# Side-chain replacements in a minibinder against the YdaS antitoxin

The target was the YdaS antitoxin of the YdaST toxin-antitoxin system from Alphaproteobacteria.

Target sequence: METKHALIHLAEQLATHQGVTHYAISMRALAKGDFFKKLMSGGDCRTATAARVLIWFSENWPADLEWPRDIPRPPKNKKEAA

Starting binder: MRREIERIIKEAENEYPKVGDNEDAKKLLKYMRDALEHSDDPRSALKDILAVLKDRVEIYKKEGKPEDRALIKYYESIISKAEKLQ

Backbone model:
């Protein structure tokens, strides 16, 4: 339950920051445009899928956008790559 | 606006054989169709399409595989047309 809400929150923040909708975020993260639509409509996702998407957010989070303090950030970080 | 985006997508579909049986491009074509069909605002669909295409191009350019050069050019052609509508 909390994982699902965390993913939705991250998607909303990133989408707003980049001027796109959650459909674009879904497509970038999973190559599936309807992932967040389904989650927002009460759908579930597998634990492995949720972990993969959370890592994707951590790796692709813009440097000028603060990561929400209420959501544990996975260990992969953006400092290594250019 | 909706007509212009539809034309861009149709042209991309006609040009798809140039990249062969490319699964990534096939998925992207379907995504662009779905984005336009389900959007109440064509400008919002255009922004979404551009964001996804640019992200894909950046990924393939960083990987630098010679076999992806045709795919990169294919996506860049679509991006160029779409940016003229902004």
């Amino acid at each position: 339950m909390e994982t699902k809400h965390a993913l939705i929150h991250l998607a909303e923040q990133l989408a707003t920051h980049q001027g796109v909708t959650h459909y674009a975020i879904s497509m970038r993260a999973l190559a599936k445009g309807d992932f967040f639509k389904k989650l927002m409509s009460g759908g579930d996702c597998r634990t492995a899928t949720a972990a993969r998407v959370l890592i994707w957010f951590s790796e692709n989070w813009p440097a000028d956008l603060e990561w929400p303090r209420d959501i544990p950030r996975p260990p992969k970080n953006k400092k290594e790559a250019a | 606006m909706r007509r212009e985006i539809e034309r861009i997508i149709k042209e991309a579909e006609n040009e798809y054989p140039k990249v062969g049986d490319n699964e990534d491009a096939k998925k992207l074509l379907k995504y662009m169709r779905d984005a336009l069909e389900h959007s109440d605002d064509p400008r919002s669909a255009l922004k979404d399409i551009l964001a996804v295409l640019k992200d894909r191009v950046e990924i393939y350019k960083k990987e630098g595989k010679p076999e992806d050069r045709a795919l990169i050019k294919y996506y860049e052609s679509i991006i160029s047309k779409a940016e003229k509508l902004q």

All structures and effects on binding described here were predicted by computer, and none was measured.

## 1. Y60M

Y60M left computed binding essentially unchanged. Neither tyrosine nor methionine at this position in the binder's third helix kept steady contact with the target, which probably explained the indifference. The starting design remained the current lead.

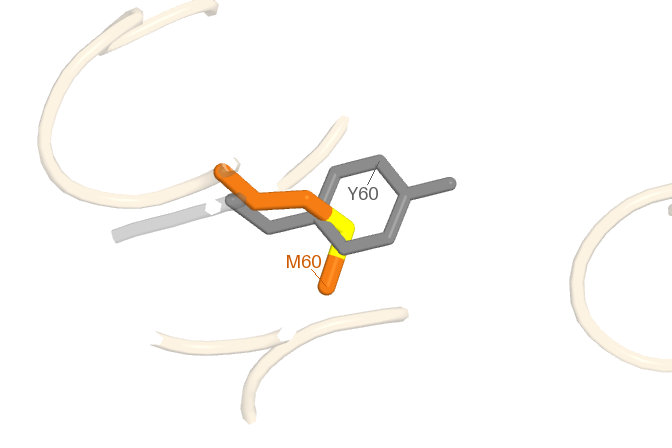
Y60M is shown with the old side chain in gray and the new one in orange; target residues, blue in close-ups, are too distant to appear here. Only one of the repeated predictions is pictured each time, with dashes for its possible hydrogen bonds; the description keeps to bonds found in a majority of the models.

## 2. V52E

V52E was predicted to impair binding severely. Val52, in the binder's third helix, had rested against target Ala24 and Met27, whereas the variant could not be placed reliably on the target. A charged carboxylate was probably a poor match for that nonpolar patch.

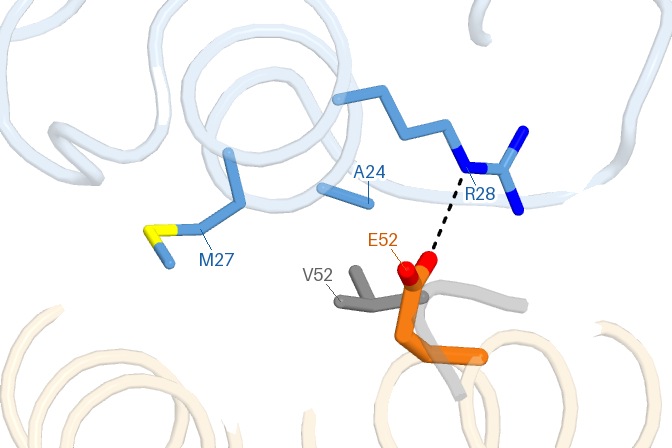
V52E is shown with target Ala24, Met27 and Arg28.

## 3. Y31L+D48N

With Y31L+D48N, predicted affinity was far lower. Binder Tyr31, in helix 2, had lain against target Tyr23 and Met27. Binder Asp48, in helix 3, had touched target Ala24 and hydrogen-bonded to both the backbone and side chain of target Thr21. No dependable complex emerged for the variant. Asparagine might have accepted those bonds less well, but the two replacements were not tested separately.

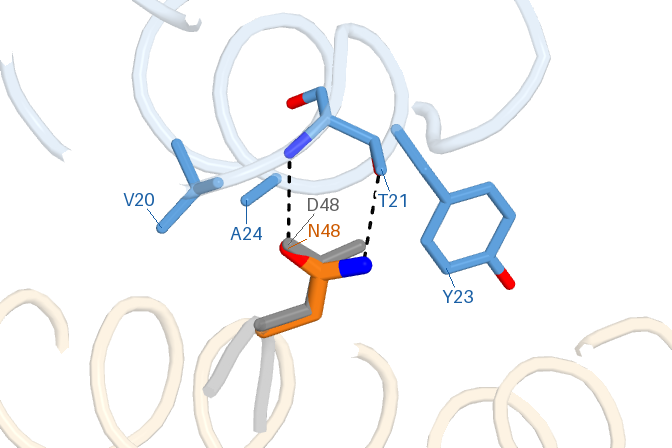
D48N appears beside target Val20, Thr21, Tyr23 and Ala24.

## 4. R56G+K62D

The predicted effect of R56G+K62D was strongly negative. In binder helix 3, Arg56 had only grazed target Met27 and Ala31, and Lys62 had just reached target Ala82. Such faint contacts did not explain why the variant lacked a convincing placement, although glycine may have destabilized the helix.

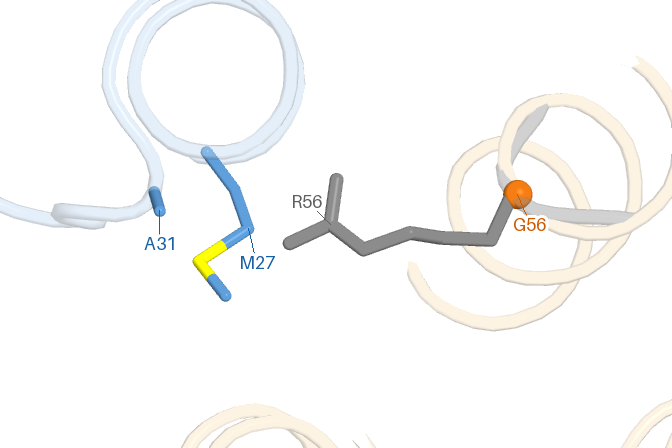
R56G is overlaid on the earlier design's pose, near target Met27 and Ala31.

## 5. D55P

Computed binding went down with D55P. Binder Asp55, in helix 3, had formed a salt bridge with target Arg28, while proline made no lasting contact. New contacts from binder Tyr31 to target Ala24 and from binder Asp34 to target Tyr23 did not compensate. The lost charge pair was a likely cause, perhaps along with proline's tendency to distort helices.

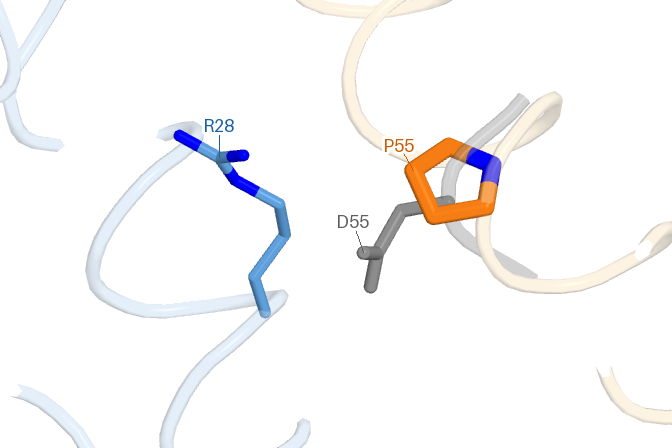
D55P is shown next to target Arg28.

## 6. D48W+D55T

D48W+D55T was expected to hurt binding badly. It removed both the binder's hydrogen-bonding partner for target Thr21 and its countercharge for target Arg28, and the modelled complex became unreliable. Either loss, or the bulk of tryptophan, could have been responsible.

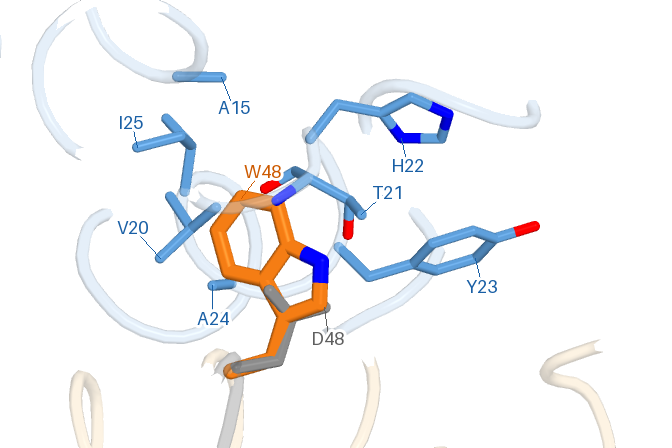
D48W is overlaid on the earlier design's pose, among target residues including Val20, Thr21, Tyr23 and Ala24.

## 7. K27N+Y31S

K27N+Y31S made little difference to predicted affinity and was not kept. In binder helix 2, position 27 traded a faint contact with target Met27 for one with Ala31. Binder Ser31 lost target Tyr23 but still met Met27, and it hydrogen-bonded to the target backbone at Ala31 and Gly33. Binder Arg56 also gained a bond to the backbone of target Arg28. These polar contacts may have offset the missing ring.

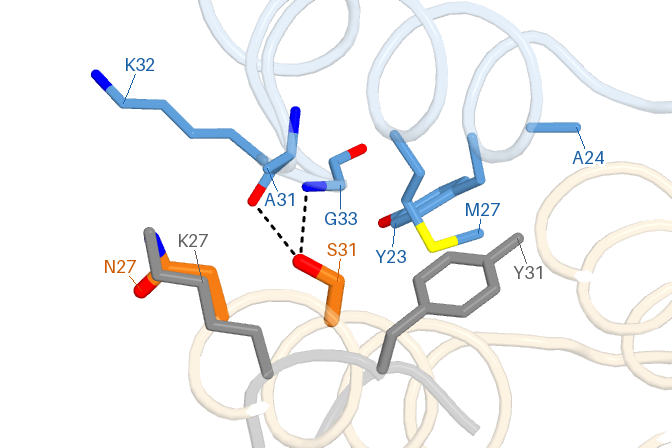
K27N+Y31S is shown with target residues including Tyr23, Met27, Ala31 and Gly33.

## 8. K27M+D48E

Computed binding fell sharply with K27M+D48E, and no trustworthy arrangement of the two chains was found. Binder Lys27 had been marginal to the interface, making position 48 the likelier cause. Glutamate kept the charge, but its extra methylene may have carried the carboxylate out of line with target Thr21.

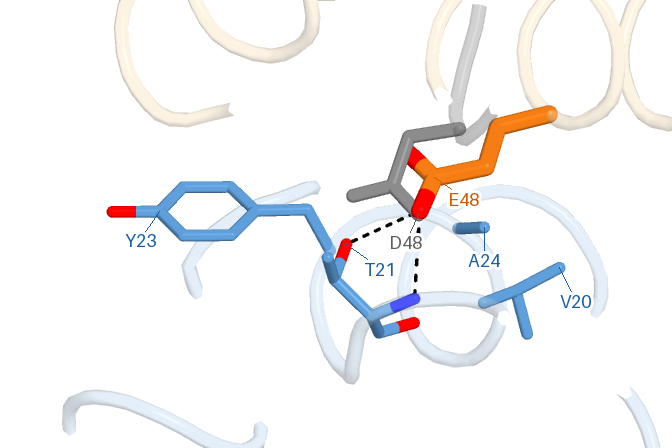
D48E appears with target Val20, Thr21, Tyr23 and Ala24.

## 9. Y31F+S44Q

Y31F+S44Q was predicted to improve binding and became the current lead. Binder Phe31 retained target Tyr23 and Met27 and added Ala24, a largely nonpolar surface that plausibly suited a ring without a hydroxyl. In binder helix 3, Ser44 had only brushed target Thr21; Gln44 leaned on it and hydrogen-bonded to the backbone of target Gly19. Binder Asp34 and Ala35 also settled against target Tyr23. Neither replacement could be credited alone.

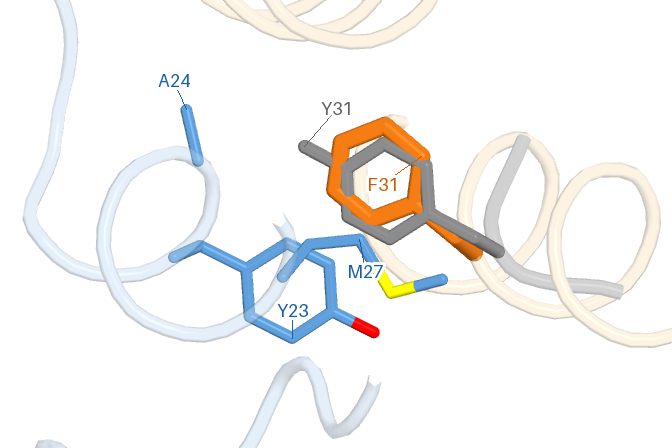
Y31F is shown with target Tyr23, Ala24 and Met27.

## 10. D55Q+R56L

Predicted affinity was much lower for D55Q+R56L than for the current lead. Binder Gln55 hydrogen-bonded to the side chain and backbone of target Arg28, but the salt bridge was gone. Binder Leu56 had no persistent contact, and target Tyr23 lost binder Asp34 and Ala35 while gaining His38. Neutral hydrogen bonds may have been a poor substitute for the charge pair, though Leu56 could also have contributed.

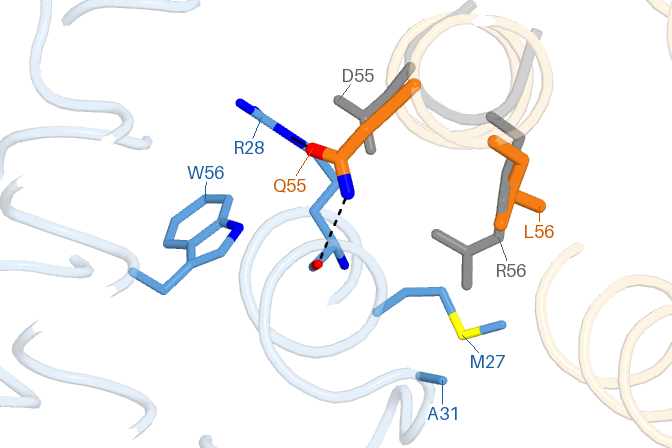
D55Q+R56L appears with target residues including Met27, Arg28 and Ala31.

## 11. L28M+Q44A

L28M+Q44A had a positive predicted effect, and both replacements were carried forward. In binder helix 2, Leu28 had hardly reached target Met27, whereas the longer, flexible Met28 nestled against it. Binder Ala44 gave up the bond to target Gly19 and only skimmed Thr21, so that bond appeared dispensable. Closer nonpolar contact, alanine's preference for helices, or both might have supplied the gain.

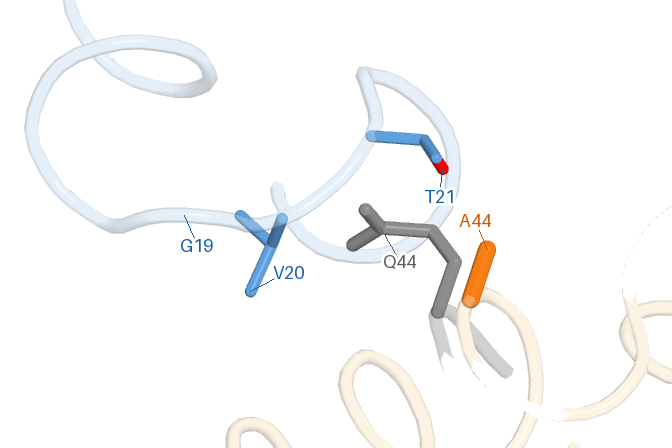
Q44A is shown near target Gly19, Val20 and Thr21.

## 12. D48F

D48F was predicted to impair binding greatly. The binder adopted a different pose, with its Phe48 against target Thr3, Thr47, Ala50, Ala51 and Leu54. A phenyl ring could not reproduce the hydrogen bonds to target Thr21, which had probably helped fix the original orientation.

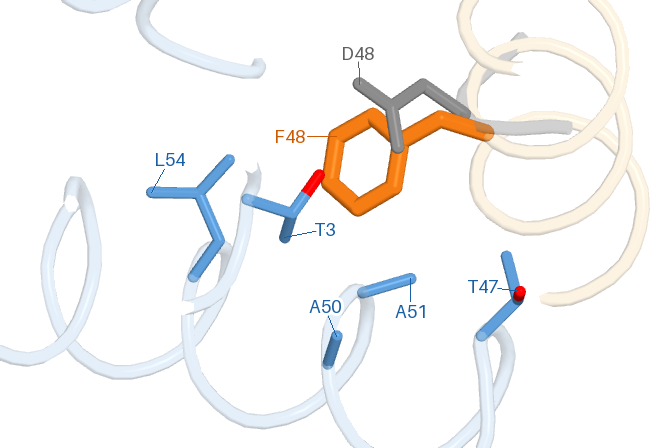
D48F is shown with the old binder overlaid on the new pose, beside target Thr3, Thr47, Ala50, Ala51 and Leu54.

## 13. D55K+R56W

With D55K+R56W, computed binding dropped steeply. Binder Lys55 lost the salt bridge and made only glancing contact with target Arg28 and Ala82. Binder Trp56, like the arginine before it, stayed at the fringe of target Met27, Arg28 and Ala31. Placing a positive charge near target Arg28 was the likelier problem, although it was not isolated.

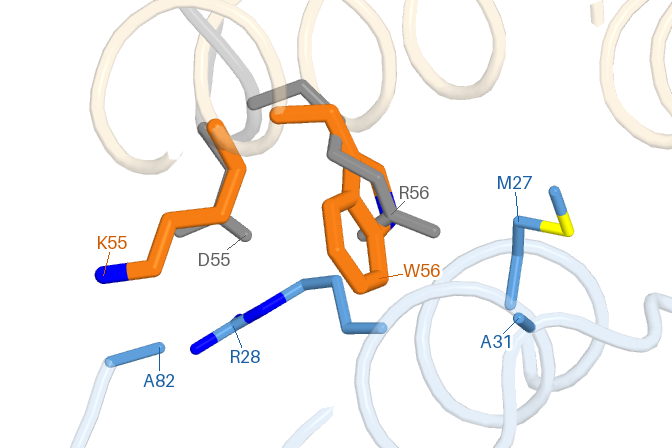
D55K+R56W appears with target Met27, Arg28, Ala31 and Ala82.

## 14. V52Y

V52Y had a large negative predicted effect. Binder Val52 had fitted against target Ala24 and Met27, and with tyrosine the binder's placement became uncertain. Together with step 2, this suggested a tight nonpolar site with little room for longer or more polar side chains.

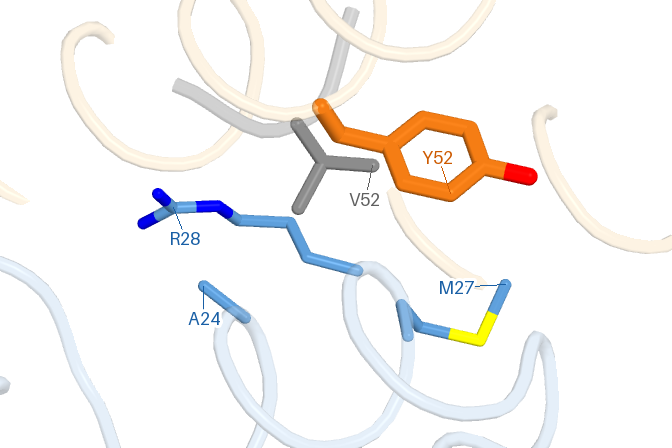
V52Y is shown beside target Ala24, Met27 and Arg28.

## 15. H38Y

H38Y was expected neither to help nor to hurt, so the current lead stood. In binder helix 2, His38 had hydrogen-bonded to target Tyr23 and Lys37. Binder Tyr38 lost both bonds but still lay against target Tyr23, suggesting that the bonds had added little.

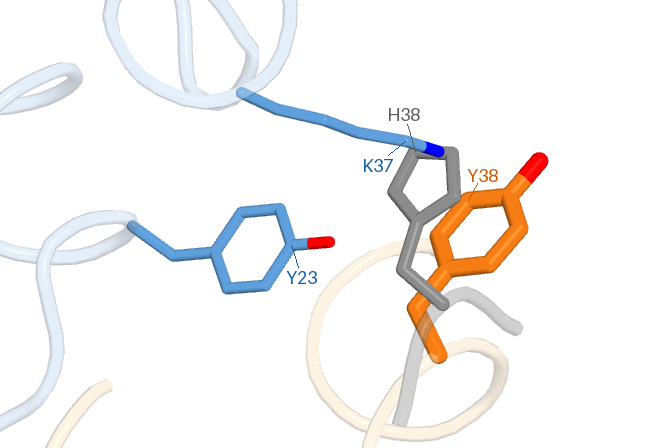
H38Y appears with target Tyr23 and Lys37.

## 16. A51Y

Computed binding went up with A51Y, which joined the current lead. Ala51, in binder helix 3, had scarcely reached target Val20. Tyrosine spread across target Gln18, Val20, Ala24, Ile25 and Arg28, forming hydrogen bonds with Gln18 and Arg28. Its ring apparently filled space that alanine had left empty, while its hydroxyl suited the polar neighbors.

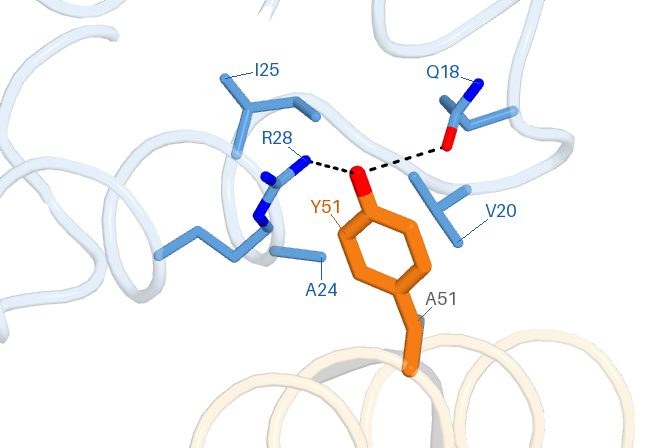
A51Y is shown among target Gln18, Val20, Ala24, Ile25 and Arg28.

## 17. F31Y+D55Q

F31Y+D55Q gave far lower predicted affinity and was set aside. Binder Phe31 had covered target Tyr23, Ala24 and Met27, and binder Asp55 had paired with target Arg28; the variant yielded no credible complex. Since earlier designs had accommodated Tyr31, the lost salt bridge seemed the larger factor, though both may have mattered.

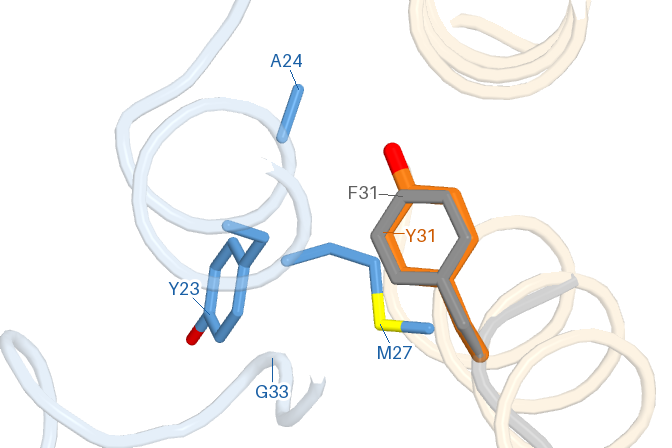
F31Y is overlaid on the earlier design's pose, near target Tyr23, Ala24, Met27 and Gly33.

## The final design and what the predictions favored

The best design came from step 16. It differed from the start by L28M+Y31F+S44A+A51Y, and it had a confidently modelled interface and far higher predicted affinity.

Final binder: MRREIERIIKEAENEYPKVGDNEDAKKMLKFMRDALEHSDDPRAALKDILYVLKDRVEIYKKEGKPEDRALIKYYESIISKAEKLQ

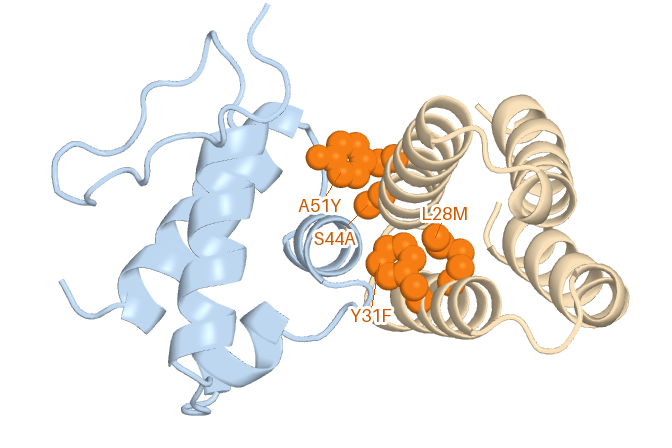
The whole final complex is shown with the target in pale blue, the binder in pale orange and the side chains that differ from the start as orange spheres.

On binder helix 3, the predictions favored two aspartates: Asp48 to hydrogen-bond with target Thr21, and Asp55 to pair with target Arg28. Between them, they favored a compact, nonpolar Val52 against target Ala24 and Met27, and a large Tyr51 offering both broad contact and hydrogen bonds.

On binder helix 2, they favored nonpolar Met28 and Phe31 over the target patch of Tyr23, Ala24 and Met27, although each arrived with a second replacement. Binder His38 against target Tyr23, and binder Arg56 bonded to the backbone of target Met27, completed the interface. Binder positions 38, 44 and 60 tolerated the alternatives tried.

The predictions argued against charge or bulk at binder position 52, and against replacing binder Asp48 or Asp55, even with close chemical relatives. Every variant lacking binder Arg56 also fared poorly, though that residue was never changed alone.